Student: How does a minibinder grip a site made of exposed strand edges, with charged and aromatic side chains mixed along them? The target is a FecR family protein from Acetobacter, possibly just one domain.

Target: LQGEALFDVRHDESRPFRVFADDFIATDIGTVFDVRTDVTTTAVAVRQGVVHVASLRVPAVDRDLHAGEWVRIENGQPVAGTSAIEAIGAWRDGTLITDDEAVSDVIAALRPWTTAKIVVTGQKLADKRVTGNYDLRQPEASLRLLIATYGGKVRFLTPWLGLVTDH

Starting binder: NLKLLFPRRAFIELNEDGEIKIYVNGKEVIIPPDEKERKIKLKGGKVKIKIKKLPDGSKELKIKFLDEDEEDEDN

The predicted pose of the binder on its target:
Amino acid sequence: LQGEALFDVRHDESRPFRVFADDFIATDIGTVFDVRTDVTTTAVAVRQGVVHVASLRVPAVDRDLHAGEWVRIENGQPVAGTSAIEAIGAWRDGTLITDDEAVSDVIAALRPWTTAKIVVTGQKLADKRVTGNYDLRQPEASLRLLIATYGGKVRFLTPWLGLVTDH
Amino acid sequence: NLKLLFPRRAFIELNEDGEIKIYVNGKEVIIPPDEKERKIKLKGGKVKIKIKKLPDGSKELKIKFLDEDEEDEDN
Repeated sequence: LQGEALFDVRHDESRPFRVFADDFIATDIGTVFDVRTDVTTTAVAVRQGVVHVASLRVPAVDRDLHAGEWVRIENGQPVAGTSAIEAIGAWRDGTLITDDEAVSDVIAALRPWTTAKIVVTGQKLADKRVTGNYDLRQPEASLRLLIATYGGKVRFLTPWLGLVTDH
Repeated sequence: NLKLLFPRRAFIELNEDGEIKIYVNGKEVIIPPDEKERKIKLKGGKVKIKIKKLPDGSKELKIKFLDEDEEDEDN
């Protein structure tokens, strides 16, 4: 079961608010943060304020996240980093904002928005890095732009199946 | 094709009075401060939200996105 939620918690005189999403416990007062869960990962990213995150299954994730900071649990391991604040929750407005991200990660971010299954052939593109903004309202066009930058092509063999090649 | 309204996306606003507004699948759903549970039907699934007020004054919110063919936890 996979999903994503953006929380806007407005408190000026109340006690802390706790959110339980899959493995994460996020505790905050007056924050804006994003939580995403898919089959293999759970991630929290903070757009505004400070969120304390914890997980009973992965104690090493326990930390405070400030605006621009994120943490995810991937294969039982915490991975932390930072992103541009405007990128966090941008999907609410139909935009995918990337800053020095692996092309494979950007393809994975676009895939839920496409109607066709996207299959990537070859490994040359997967580790290349990209910075850019993509229109989630036109995800196939966004994928073509991403791939063409590195000399690749996107071909749709049927309306339900697209191939990404590195030539 | 509703690419921008992917059914597993929600925007959740917790107001100062404890009211929760949820924007999901083009709908606005308002949950009053004392409500403990709400199910929201989506295209291709549902969202289950549980809210619990703790003795120390804090609130817990649990959110799950469920497929149409997943078992209902209310069983």

Tutor: Strand edges offer backbone hydrogen bonds, and the side chains must fit around them. Here the binder's first strand pairs with target Glu4, Leu6, Asp8 and Arg10, and its sixth with target Arg18 and Phe20. Every structure and binding outcome we discuss is computed, not measured.

Student: With that design as the template, what does Glu13Asn/Phe65Leu do?

Tutor: The variant is far less likely to bind, by the model. In the template, binder Glu13 sits near the like-charged target Asp8, and binder Phe65 rests on target Leu1 and Gly3. The variant has no reliable pose, so losing the ring is only a suspect.

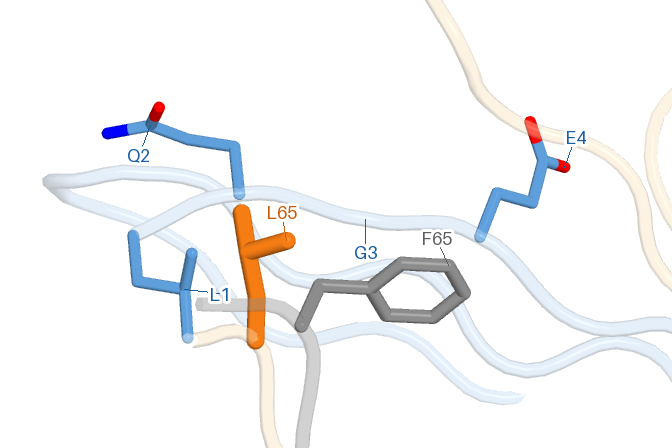
Phe65Leu overlaid on the template's pose near target Leu1 and Gly3, with the old side chain gray, the new one orange and target residues blue. Dashes in these pictures mark polar contacts in a single prediction; some don't hold up in repeat predictions, and the text doesn't count them.

Student: What about Glu70Asp?

Tutor: The predicted chance of binding hardly moves. Neither acid holds a steady target contact from this loop, although binder Ile63 picks up target Phe7 and Ala21. The template stays.

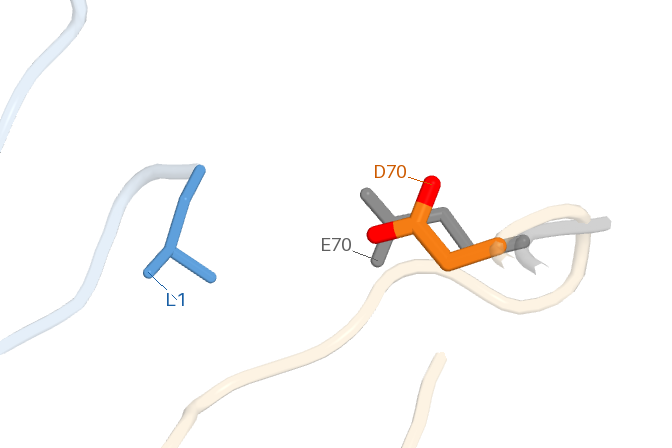
Glu70Asp, shown with target Leu1.

Student: And Leu54Arg?

Tutor: By the model, it is about as likely to bind. Leucine in the binder's fifth strand only grazes target Arg18. Arginine brings a like charge close, apparently at little cost, and is not kept.

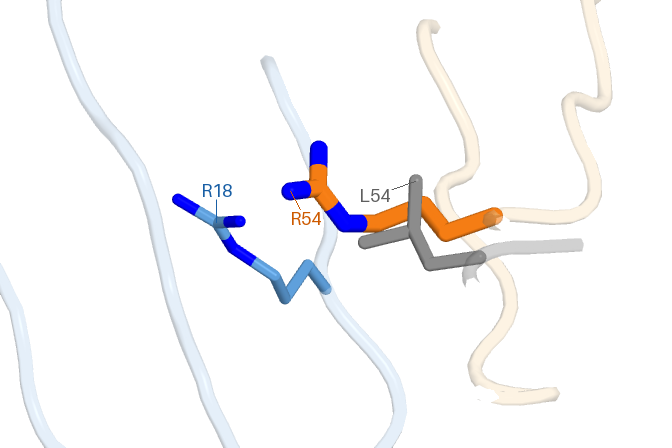
Leu54Arg beside target Arg18.

Student: How does Leu14Val/Asn15Glu fare?

Tutor: This variant is more likely to bind, the model says, and becomes the template. Like leucine, binder Val14 bonds through its backbone to target Asp8 and Arg10 and packs against Val9 and Phe17. Binder position 15 still just brushes target Arg10, while binder Glu60 gains a salt bridge to target Arg18. Valine's preference for strands may help, as may an acid near arginine, but the edits cannot be separated.

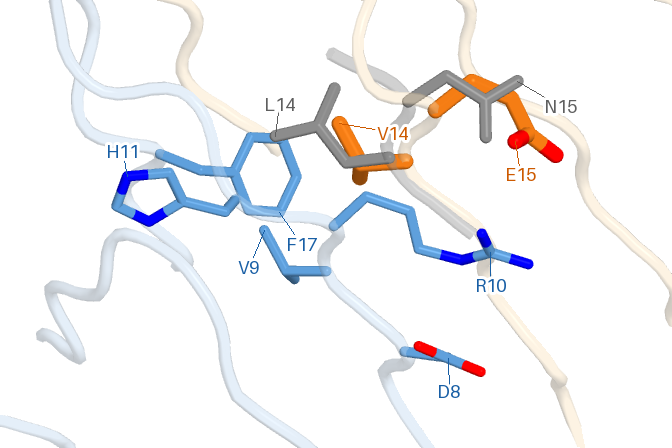
Leu14Val/Asn15Glu with target Asp8, Val9, Arg10 and Phe17.

Student: What happens with Arg9Met?

Tutor: The model finds no real difference, so arginine stays. Methionine gives up the salt bridge to target Glu4 but still lies against target Trp91 and Trp113, suggesting that the charge is dispensable.

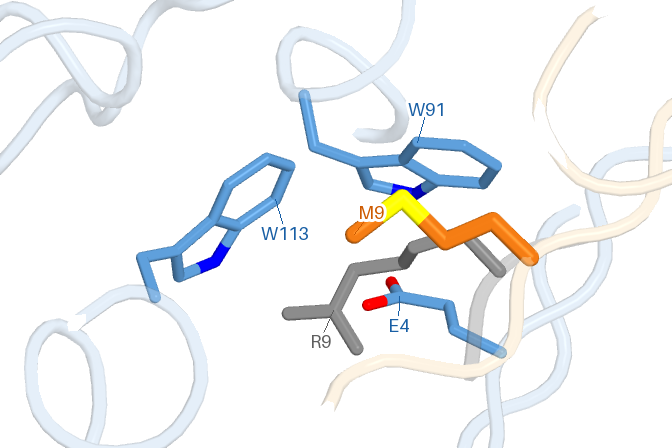
Arg9Met among target Glu4, Trp91 and Trp113.

Student: And Ala10Phe, next door?

Tutor: Binding becomes less likely in the model. Both residues make backbone bonds to target Glu4 and Leu6 and touch Ala5. The ring finds no new partner, and binder Phe65 loses contact with target Glu4. Bulk may be awkward here.

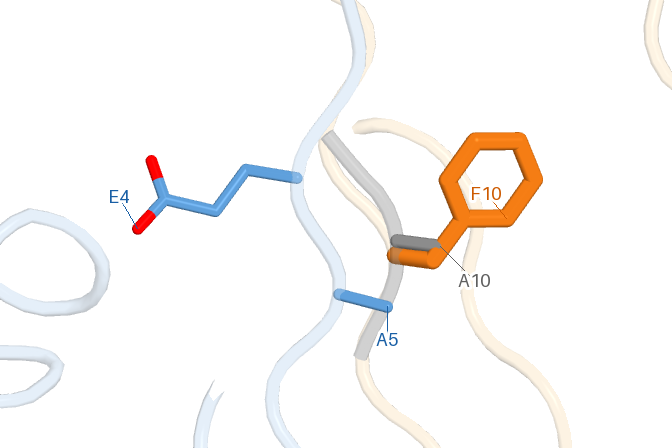
Ala10Phe near target Glu4 and Ala5.

Student: What does Glu13Lys/Glu16Arg give?

Tutor: A variant predicted to be no more or less likely to bind. Binder Lys13 removes the clash of charges with target Asp8 but scarcely reaches it, while binder Arg16 still packs against target Arg10, now as a like charge. The effects might cancel, though the pose also shifts. Neither edit is kept.

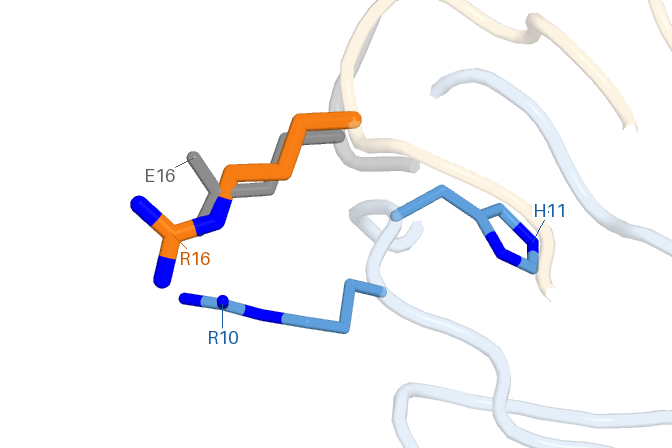
Glu16Arg near target Arg10 and His11, with the template overlaid on the variant's pose.

Student: And Leu2Ala/Glu13Arg?

Tutor: The modelled outlook is much the same, and the template stands. Binder position 2, previously without a steady partner, meets target Phe156. Binder Arg13 forms a salt bridge with target Asp8 but also approaches target Arg10. With opposite charges so close together on the target, either charge at position 13 probably involves a compromise.

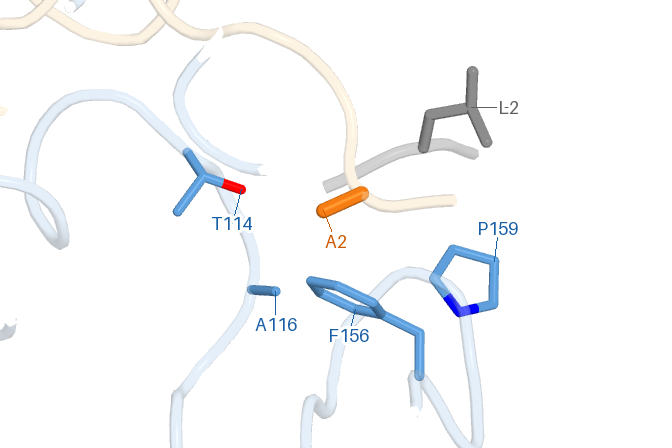
Leu2Ala near target Phe156, with the template overlaid on the variant's pose.

Student: How about Ala10Tyr?

Tutor: By the model, it is less likely to bind. The backbone bonds and the contact with target Ala5 persist, but binder Pro7 leaves target Pro112 and binder Arg8 loses its hydrogen bond to target Gln2. As with phenylalanine, a large ring seems to unsettle other contacts.

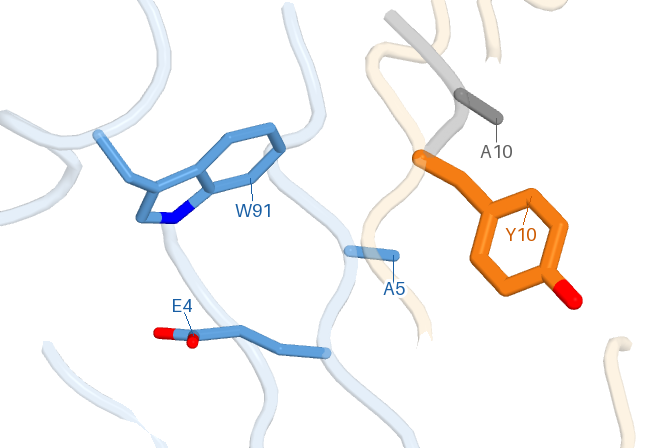
Ala10Tyr with target Glu4, Ala5 and Trp91.

Student: What comes of Arg8Val?

Tutor: The predicted likelihood of binding rises, making this the template. Valine, in the loop before the first strand, keeps the backbone bond to target Glu4 and loses arginine's bond to the backbone of target Gln2. Binder Asn1 now reaches target Arg72, and binder Leu2 meets target Arg36 and Trp70. Those Leu2 contacts also appeared with Glu13Lys/Glu16Arg without benefit, so the cause is uncertain.

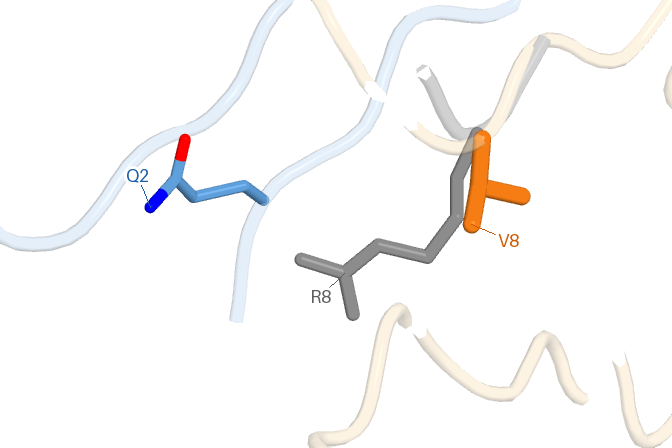
Arg8Val near target Gln2, with the preceding template overlaid on the variant's pose.

Student: And Leu5Arg/Ala10Leu/Glu70Phe?

Tutor: That combination is less likely to bind, according to the model. Binder Leu5 lies on a largely nonpolar patch including target Leu96, Val106 and Ala109, whereas arginine only skims target Asp105 and Ala108. Binder Leu10 keeps alanine's contacts, and position 70 goes from grazing target Leu1 to no steady contact. Lost packing or bulk at position 10 could each be responsible.

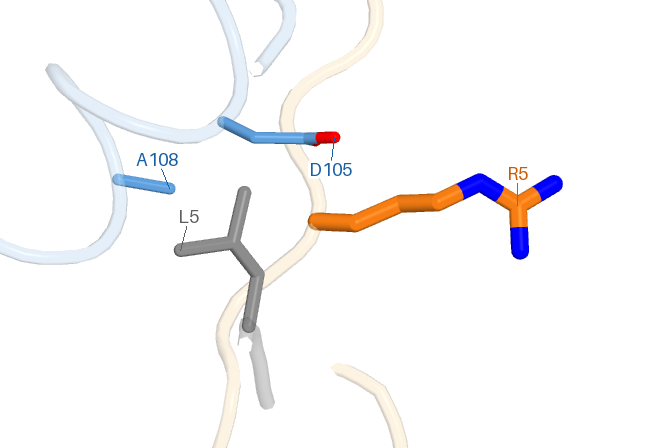
Leu5Arg near target Asp105 and Ala108, with the template overlaid on the variant's pose.

Student: What about Arg9Tyr/Lys43His?

Tutor: The prediction stays level, so neither carries forward. Binder Tyr9 trades the salt bridge with target Glu4 for packing against it, and retains Trp91 and Trp113. Binder His43 touches target Arg111, as lysine does, and adds a hydrogen bond. Position 9 seems to accept various large side chains that cover the tryptophans.

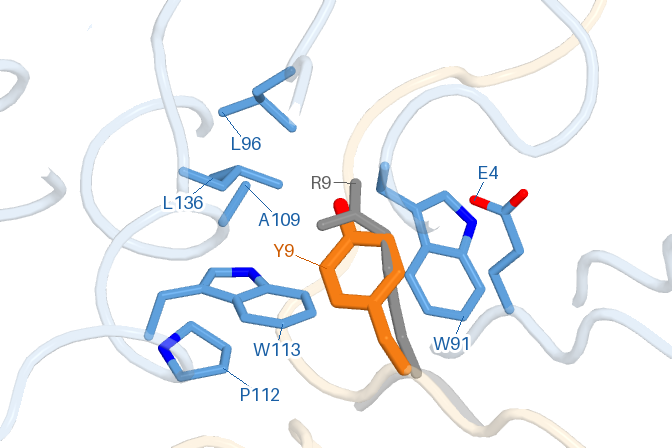
Arg9Tyr with target Glu4, Trp91, Pro112 and Trp113.

Student: How does Leu2Ile/Glu15Asp/Leu61Tyr turn out?

Tutor: The model makes it far less likely to bind. Binder Ile2 loses leucine's contacts with target Arg36, Trp70 and Arg72. The shorter binder Asp15 loses the salt bridge that Glu15 makes to target Arg10 in this template. Binder Tyr61 keeps its backbone bonds and its packing on target Phe17, but loses Phe7. Any of these losses could matter.

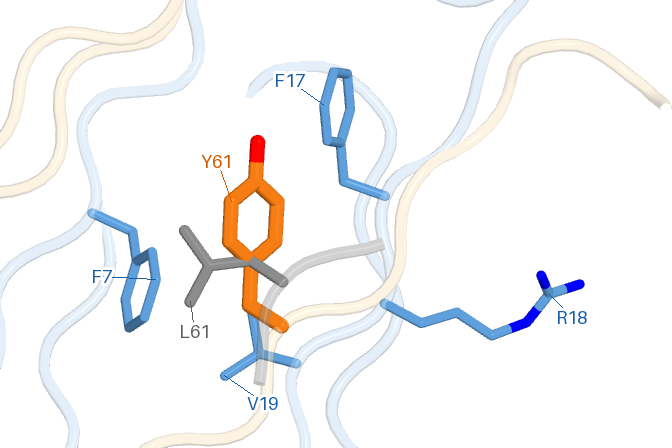
Leu61Tyr among target Phe7, Phe17, Arg18 and Val19.

Student: And Lys59Arg?

Tutor: Binding is about equally likely in the model, so lysine stays. Both side chains lie on target Phe17, and both backbones bond to target Arg18. The variant adds a backbone bond to target Pro16, with no evident gain.

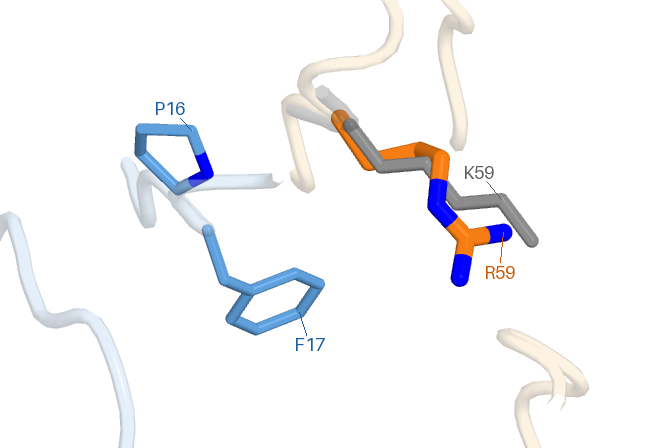
Lys59Arg beside target Pro16 and Phe17.

Student: What does Phe6Pro/Val8Arg/Phe11Tyr do?

Tutor: It is far more likely to bind, by the model, and becomes the template. The pose shifts: binder Phe6 lies against target Gln2, Gly3, Glu4 and Arg36, whereas Pro6 rests on target Pro112 and Trp113. The restored binder Arg8 keeps the Glu4 backbone bond and adds packing on target Leu1 and Gln2. Binder Tyr11 retains phenylalanine's contacts with target Leu6, Asp8 and Arg92, and adds a hydrogen bond to Asp8. Binder Leu5 also reaches target Trp91. Proline may steady the loop against the tryptophans, but no edit is isolated, and the best residue at position 8 may depend on its neighbors.

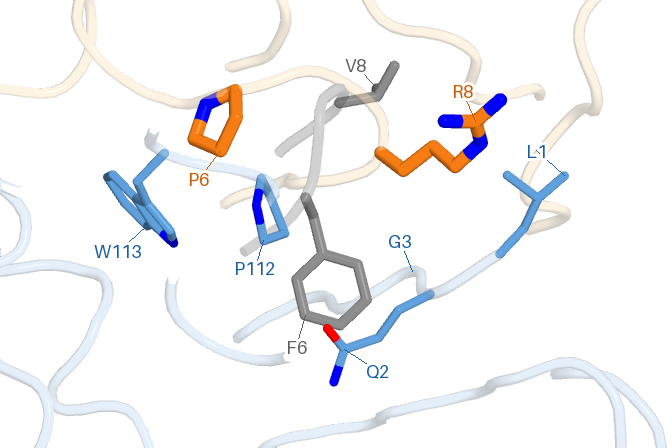
Phe6Pro/Val8Arg near target Leu1, Gln2, Pro112 and Trp113, with the preceding template overlaid on the variant's pose.

Student: Which design is best overall?

Tutor: That one, which differs from the start by Phe6Pro/Phe11Tyr/Leu14Val/Asn15Glu. It has a confidently predicted interface and is far more likely to bind than the starting design, by the model.

Final binder: NLKLLPPRRAYIEVEEDGEIKIYVNGKEVIIPPDEKERKIKLKGGKVKIKIKKLPDGSKELKIKFLDEDEEDEDN

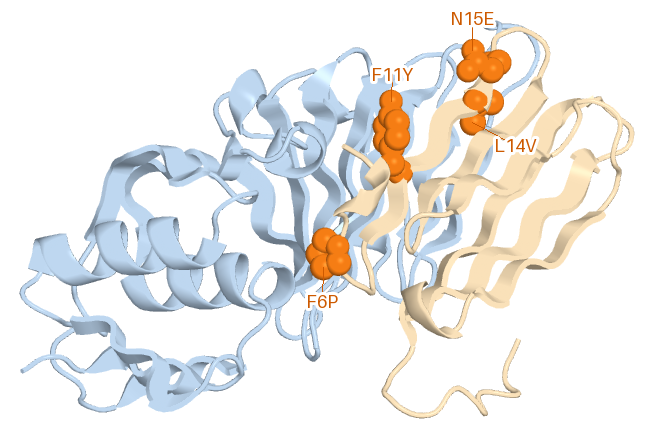
The final complex, with the target pale blue, the binder pale orange and side chains that differ from the start as orange spheres.

Student: So what does this target want from a binder?

Tutor: The predictions favor backbone pairing along both edges, through binder positions 8, 10, 12 and 14 and positions 59, 61 and 63. Position 10 does best small, while nonpolar Ile12, Val14 and Leu61 cover target Phe7, Val9 and Phe17. Binder Leu5, Pro6 and a large side chain at position 9 suit the patch of target Trp91, Pro112 and Trp113. The best design also offers Tyr11 to target Asp8, and Glu15 and Glu60 to target Arg10 and Arg18, though none is tested alone.

The predictions argue most directly against rings at binder position 10. Replacing binder Leu5, Leu61 or Phe65 also looks risky, although that evidence comes from combined edits. Charge changes at binder positions 9, 13, 16 and 54 bring no predicted gain.